Designing a minibinder against Dictyostelium profilin

The target is the actin-binding protein profilin, from Dictyostelium: MVAINEAFIKTNILDQNVNYIDACIIGAPEKICLGKSNNFQISNEEVKKVTEVFTLFRDAPIVIGGKSYTRTKSTASYIIAKHDTTGIALFQNNMGLIAIARYLDGTIEQENILKTLQHTILKALA

The starting binder has 64 residues: SKLEKRIEKALEKIEKDPKAIEEYEDELKEFAEKLGFAIFDPELFIEIAKNPKIRKRSIEFLKQ

The two are predicted to dock like this:
Amino acid sequence: MVAINEAFIKTNILDQNVNYIDACIIGAPEKICLGKSNNFQISNEEVKKVTEVFTLFRDAPIVIGGKSYTRTKSTASYIIAKHDTTGIALFQNNMGLIAIARYLDGTIEQENILKTLQHTILKALA
Amino acid sequence: SKLEKRIEKALEKIEKDPKAIEEYEDELKEFAEKLGFAIFDPELFIEIAKNPKIRKRSIEFLKQ
């Protein structure tokens, strides 16, 4: 597994569109943040709760960096949510990784966000 | 497994010629589903086929 550091996240997520704000990769079994960009704010308690959000199909908000994001789409593998002008996308694969990206809401096509997160998690296996 | 063997063959061909994705589309859709990907994206398989470490780890996941 490659080092999931700030440079990895910048190259694979942030550089893909100017409207990405920041991002991180979570290890779901370990319940830890494996790496993050630009001082992405996530507490240890928030990381633990993020590993559970895909099994709860209620309209519960997603809390990251102390901000509450309202889900606009929620599936078993990905969640789209927003808070004010900030969008957030979470994607979980079956290989134990969760990718999270924040972006300016409404400025990046949802399909492109999901493709970016899928490719990033795949490249983390290298 | 039978799927594992067909995916290994598909990836071998894709590494040499990405057009091979079309020949193995059904198997590759099943592969993507088992890896947990939400969107079928042919570019994923080019990446898997060209990177030996990613290829090995992705195939190992099929065994689970």

The site centers on the target helix bearing Leu114, Gln118, Leu122 and Leu125, beside strand residues Tyr78 and Phe91 and loop residues Asn94 and Met95. The binder meets it with the end of helix 2, the following loop, and helices 3 and 4. All structures and binding effects here are computed, and none has been tested experimentally. Each variant is built on and compared with the current lead, initially the starting binder.

Problem: Does I39M confer improved predicted recognition of the target?

Solution: No, predicted recognition worsens. The binder's loop residue Ile39 rests against target Leu114 and Lys115 and makes a backbone hydrogen bond to Gln118. Methionine also reaches Glu111, but here that bond disappears. Branched isoleucine may steady the loop better than flexible methionine, and it stays.

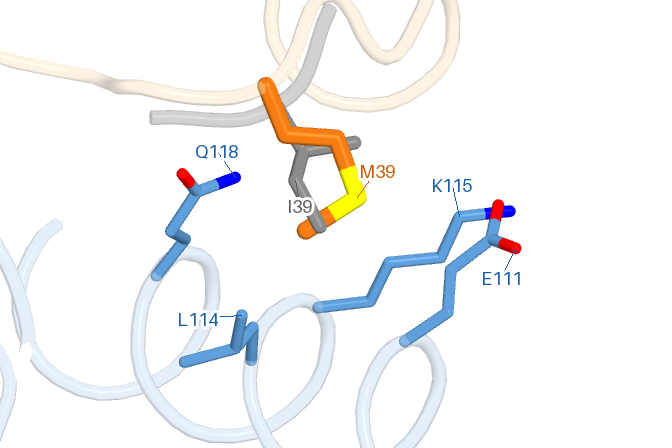
I39M is shown with target Glu111, Leu114, Lys115 and Gln118, with the old side chain gray, the new one orange and target residues blue. Dashes in these pictures mark polar contacts in a single prediction; a bond that most other predictions lack is treated as absent in the text.

Problem: Which direction does predicted binding move with A38L?

Solution: Downward, so alanine remains. In the binder's loop, Ala38 touches target Tyr78 and Phe91. Leucine keeps Tyr78 and the backbone hydrogen bond to Gln118 but trades Phe91 for Ser77. In this setting, an aromatic neighbor may suit it better than a polar one.

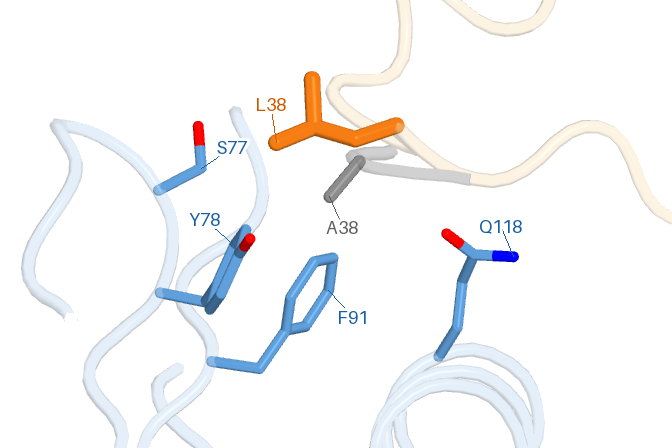
A38L is shown with target Ser77, Tyr78, Phe91 and Gln118.

Problem: If S58Q were made, would predicted binding suffer?

Solution: Yes, it would, and the lead stands. Ser58, on binder helix 4, only grazes target Met95 and Leu122. Glutamine presses against Leu122, which loses touch with binder Phe37 and Glu47. Glu47 gains a hydrogen bond to target His119 and a salt bridge to Lys123, apparently too little to offset crowding at Leu122.

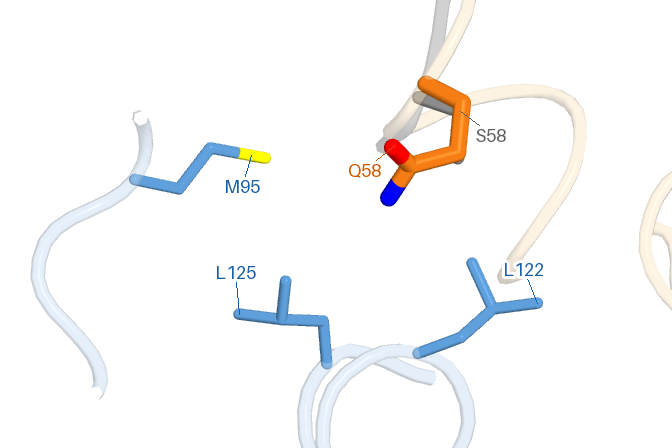
S58Q is shown with target Met95, Leu122 and Leu125.

Problem: Does E12D improve predicted recognition?

Solution: No; it is essentially unaffected, and Glu12 stays. This replacement on binder helix 1 preserves the charge, and neither side chain engages the target.

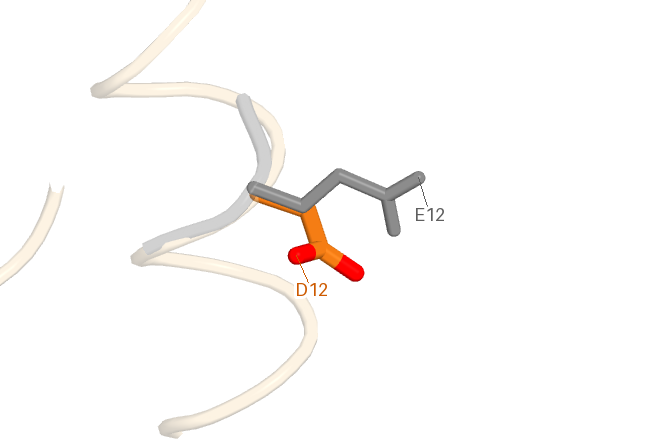
E12D is shown with no target residue close enough to draw.

Problem: Which way does predicted binding move with A32L?

Solution: Upward, and this variant becomes the current lead. Position 32, on binder helix 2, has no lasting target contact as either residue, yet binder Phe37 gains contact with target Asn93 and Ile121. The larger hydrophobic side chain may help position the neighboring loop.

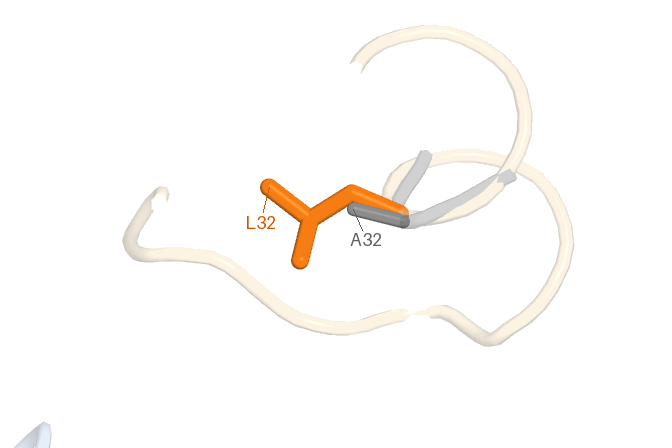
A32L is shown with no target residue nearby.

Problem: If F37Q were made, would modeled binding suffer?

Solution: No, it would hold steady, and the lead keeps Phe37. This binder loop residue nestles among target Phe91, Asn93, Gln118, Ile121 and Leu122. Glutamine gives up the hydrophobic neighbors but hydrogen bonds to Asn93 and the Gln118 backbone. Binder Glu33 gains a backbone bond to target Asn94, while binder Ala38 leaves target Tyr78. The polar gains seem to balance the lost packing.

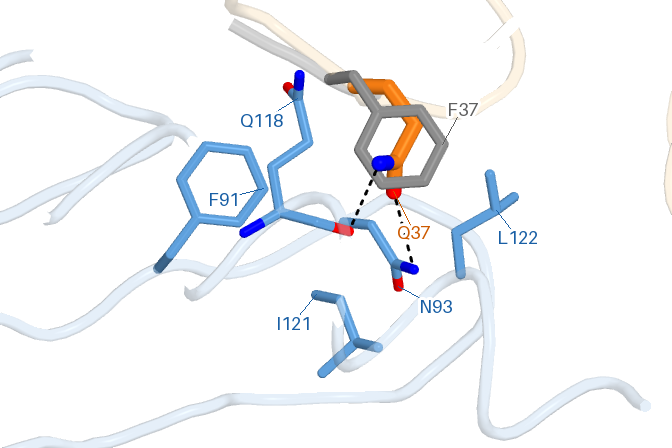
F37Q is shown with target Phe91, Asn93, Gln118, Ile121 and Leu122.

Problem: Does E47W confer improved predicted recognition?

Solution: No, it worsens sharply, so Glu47 stays. On binder helix 3, glutamate lies against target Leu122 and Lys123, whose positive charge complements it. With tryptophan, the binder cannot be placed reliably, so bulk or lost charge can only be suspected.

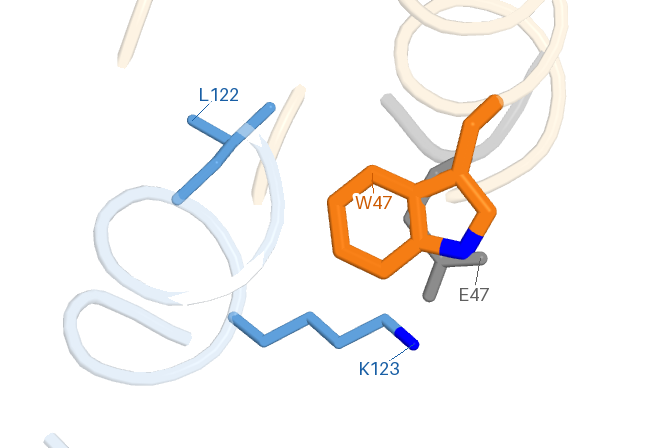
E47W is shown with target Leu122 and Lys123.

Problem: Which direction does computed binding move with F61L?

Solution: Downward, and the replacement is dropped. Phe61, on binder helix 4, covers target Asn94 and Met95, while leucine touches only Met95. The smaller side chain probably cannot span this loop as the flat ring does.

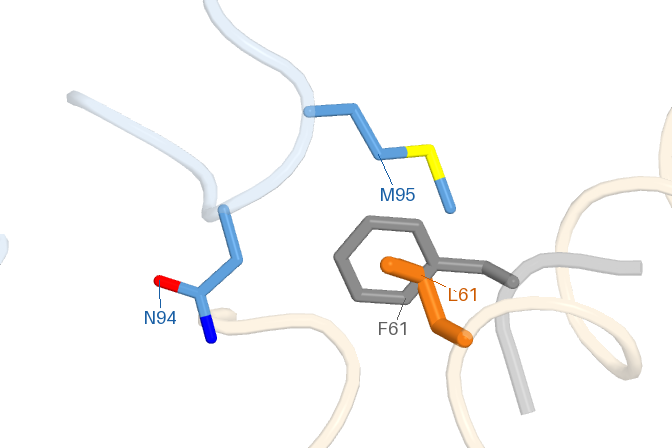
F61L is shown with target Asn94 and Met95.

Problem: If I48T+I54P were made, would predicted binding suffer?

Solution: Yes, severely, and neither is kept. On binder helix 3, Ile48 leans on target Leu122, which polar threonine merely brushes. On helix 4, Pro54 keeps Leu122 but loses isoleucine's hold on Leu125 and Ala126, and several other contacts shift. Lost hydrophobic surface and proline's tendency to break helices could both contribute.

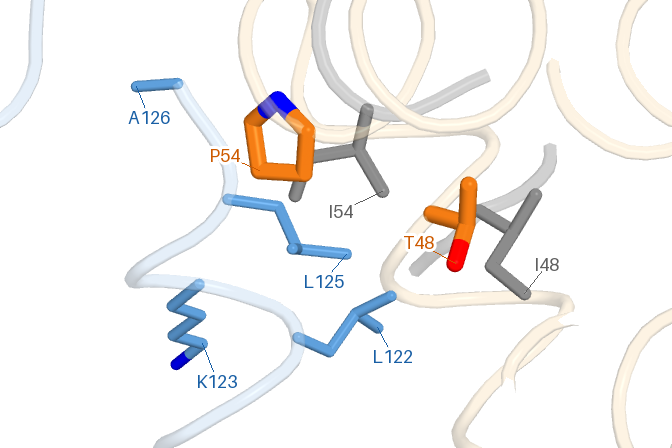
I48T+I54P is shown with target Leu122, Lys123, Leu125 and Ala126.

Problem: Does K34P+I39M improve predicted recognition?

Solution: No, it worsens greatly, and the lead is unchanged. Binder position 34 keeps its backbone hydrogen bond to target Asn94, and Met39 reaches target Glu111 while this time retaining the Gln118 bond. Binder Phe37, however, loses target Asn93 and Ile121. Methionine is already unfavorable alone, and proline may additionally strain helix 2.

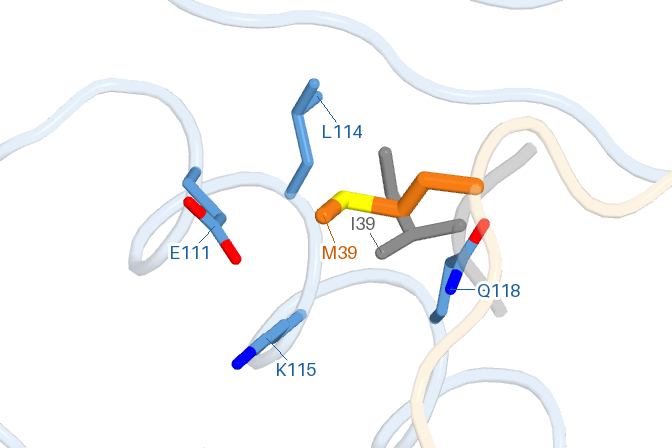
I39M is shown with target Glu111, Leu114, Lys115 and Gln118.

Problem: Which way does predicted binding move with K50N?

Solution: Upward, making this the current lead. Neither residue, on binder helix 3, holds onto the target. Elsewhere, binder Glu33 gains a backbone hydrogen bond to target Asn94, and binder Ile39 meets target Gln118 more closely. The benefit appears indirect, and its cause is unclear.

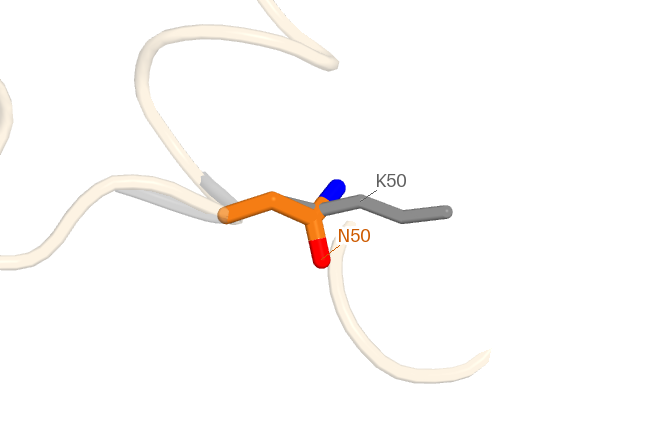
K50N is shown with no target residue within drawing range.

Problem: If K53W+F61V were made, would modeled binding suffer?

Solution: Yes, badly, so both are discarded. On binder helix 4, Trp53 loses lysine's contact with target Ala126, and Val61, like leucine, keeps Met95 but misses Asn94. Binder Glu33, Phe37 and Ile54 also lose contacts. Both ends of the helix seem to loosen, though the two effects cannot be separated.

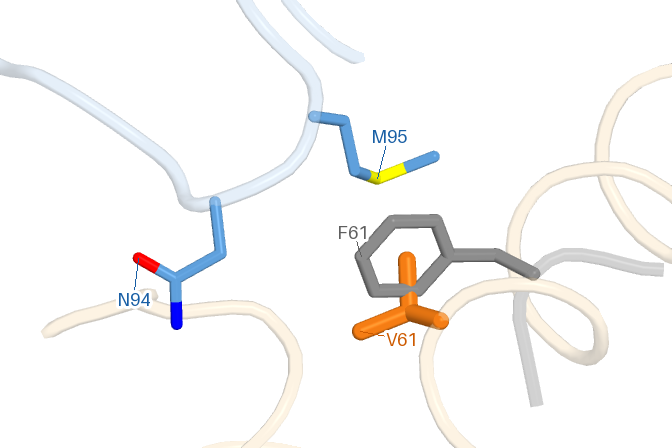
F61V is shown with target Asn94 and Met95.

Problem: Does I54L confer improved predicted recognition?

Solution: No, it worsens sharply, and Ile54 stays. Both isomers, on binder helix 4, touch target Leu122, Leu125 and Ala126. But binder Ile39 eases away from target Gln118, and binder Leu44 from target His119, while Glu47 again bonds to target His119 and Lys123. Leucine's different branching may shift how the binder sits.

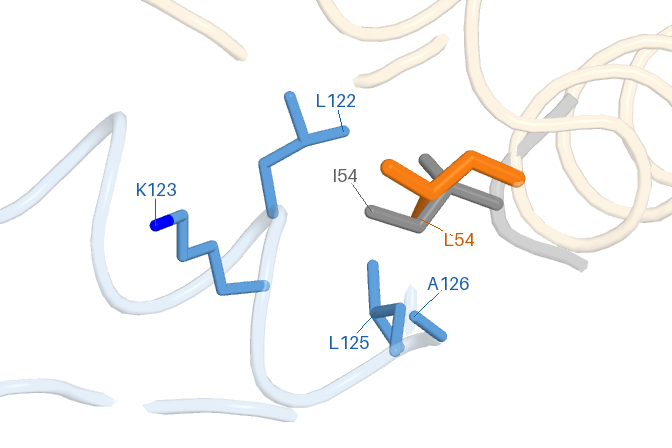
I54L is shown with target Leu122, Lys123, Leu125 and Ala126.

Problem: Which direction does computed binding move with R57W?

Solution: Steeply downward, so arginine remains. Arg57, on binder helix 4, lies along target Leu125 and hydrogen bonds to its backbone. Tryptophan adds Met95 but forfeits that bond. Binder Glu33, Lys53 and Ile54 lose contacts too, while Glu47's polar bonds reappear. A slender hydrogen bond donor probably suits this helix end better than a bulky ring.

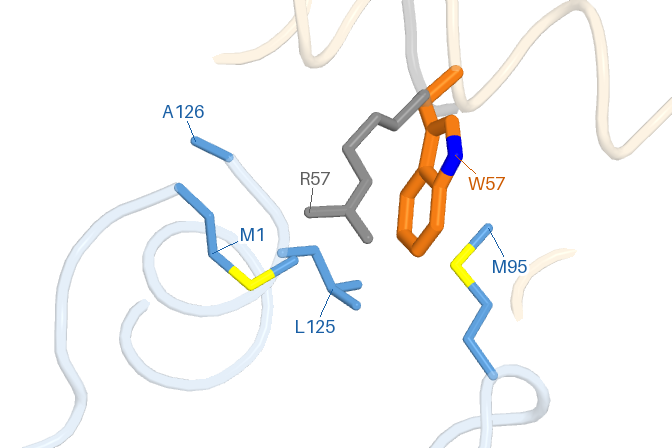
R57W is shown with target Met1, Met95, Leu125 and Ala126.

Problem: If A38L+E60D were made, would predicted binding suffer?

Solution: No, it would actually improve, and the pair enters the current lead. Binder Ala38 now touches target Tyr78 but not Phe91, whereas leucine reaches both and keeps the backbone bond to Gln118. Position 60, on helix 4, stays clear of the target, and binder Ile39 loses some contact with target Gln118. Reaching Phe91 may explain the contrast with A38L earlier, but the lead has changed and E60D comes along, so neither replacement earns sole credit.

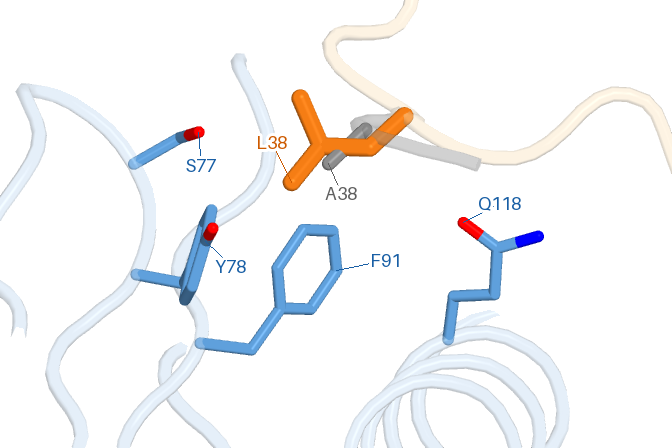
A38L is shown with target Ser77, Tyr78, Phe91 and Gln118.

Problem: Does I7A improve predicted recognition?

Solution: No, it worsens, and Ile7 stays. Neither residue on binder helix 1 engages the target, so contacts offer no explanation. Alanine may weaken the binder's own core.

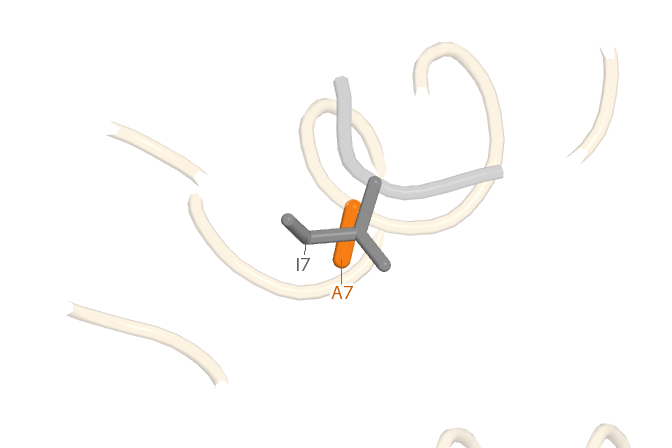
I7A is shown without any nearby target residue.

Problem: Which way does predicted binding move with K29I+N51T?

Solution: Nowhere; it stays about flat, and neither is adopted. Position 29, on binder helix 2, is off the interface, and threonine in the binder's loop gives up only Asn51's faint touch on target Ala126.

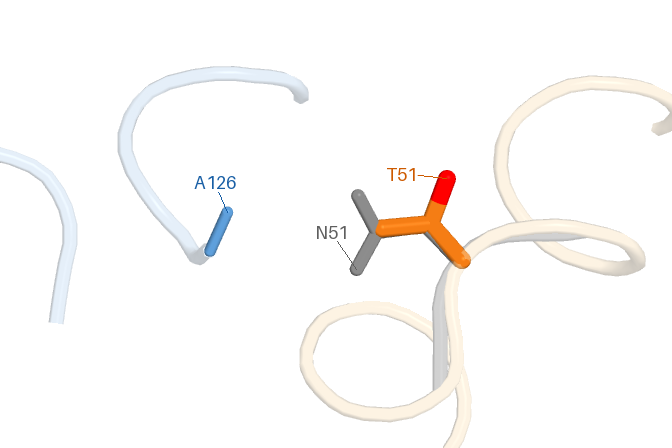
N51T is shown with target Ala126.

Problem: If S1M were made, would modeled binding suffer?

Solution: No, it would hold steady, and serine remains. The binder's first residue makes no persistent target contact in either form.

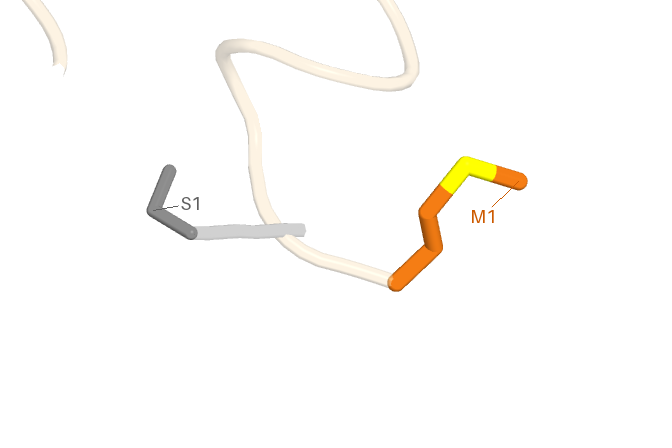
S1M is shown with the old binder overlaid on the new pose and no target residue nearby.

Problem: Does K34S+F61Y confer improved predicted recognition?

Solution: No, it worsens greatly, and neither is kept. On binder helix 2, Ser34 preserves the backbone bond to target Asn94. On helix 4, Tyr61 retains target Asn94 and Met95 and adds a hydrogen bond to the Asn94 backbone. These contacts do not explain the decline, and either replacement could be responsible.

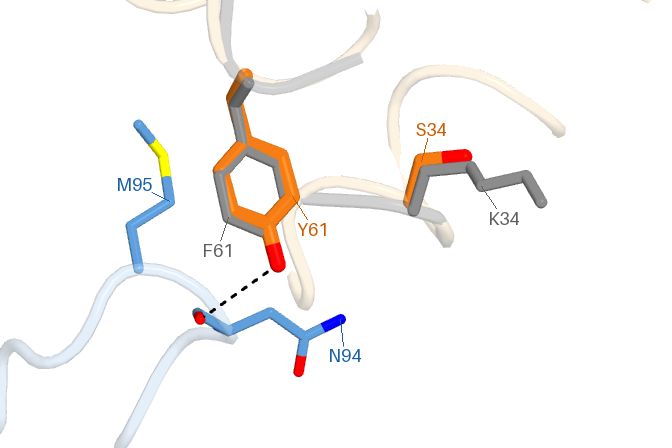
K34S+F61Y is shown with target Asn94 and Met95.

The best design overall carries A32L+A38L+K50N+E60D, has a confidently modeled interface, and is predicted to bind far better than the start: SKLEKRIEKALEKIEKDPKAIEEYEDELKEFLEKLGFLIFDPELFIEIANNPKIRKRSIDFLKQ

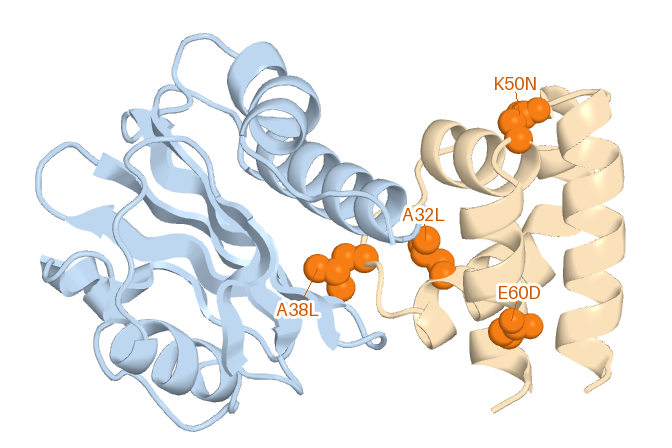
The final complex shows the target in pale blue, the binder in pale orange and side chains differing from the start as orange spheres.

The predictions favor a binder whose backbone hydrogen bonds to target Asn94 from positions 33 to 35 and to Gln118 from positions 38 and 39. Around target Leu122 they favor hydrophobic side chains: binder Leu44, Ile48 and especially Ile54, along with Phe37, where glutamine does about as well. Binder Ile39 suits target Leu114 and Lys115, and Leu38 suits Tyr78 and Phe91 in the final setting. At the edges, they favor binder Glu47 beside target Lys123, Arg57 bonding to the Leu125 backbone, and Phe61 across Asn94 and Met95. Away from the contacts, binder Ile7, Leu32 and Asn50 also matter.

The predictions disfavor tryptophan at binder positions 47 and 57, methionine at 39, and leucine at 54 or 61, as well as glutamine at 58. Helical prolines appear only in poorly faring pairs and are best avoided. An added hydrogen bond or salt bridge is no assurance of better predicted binding, particularly when packing against the target helix is lost.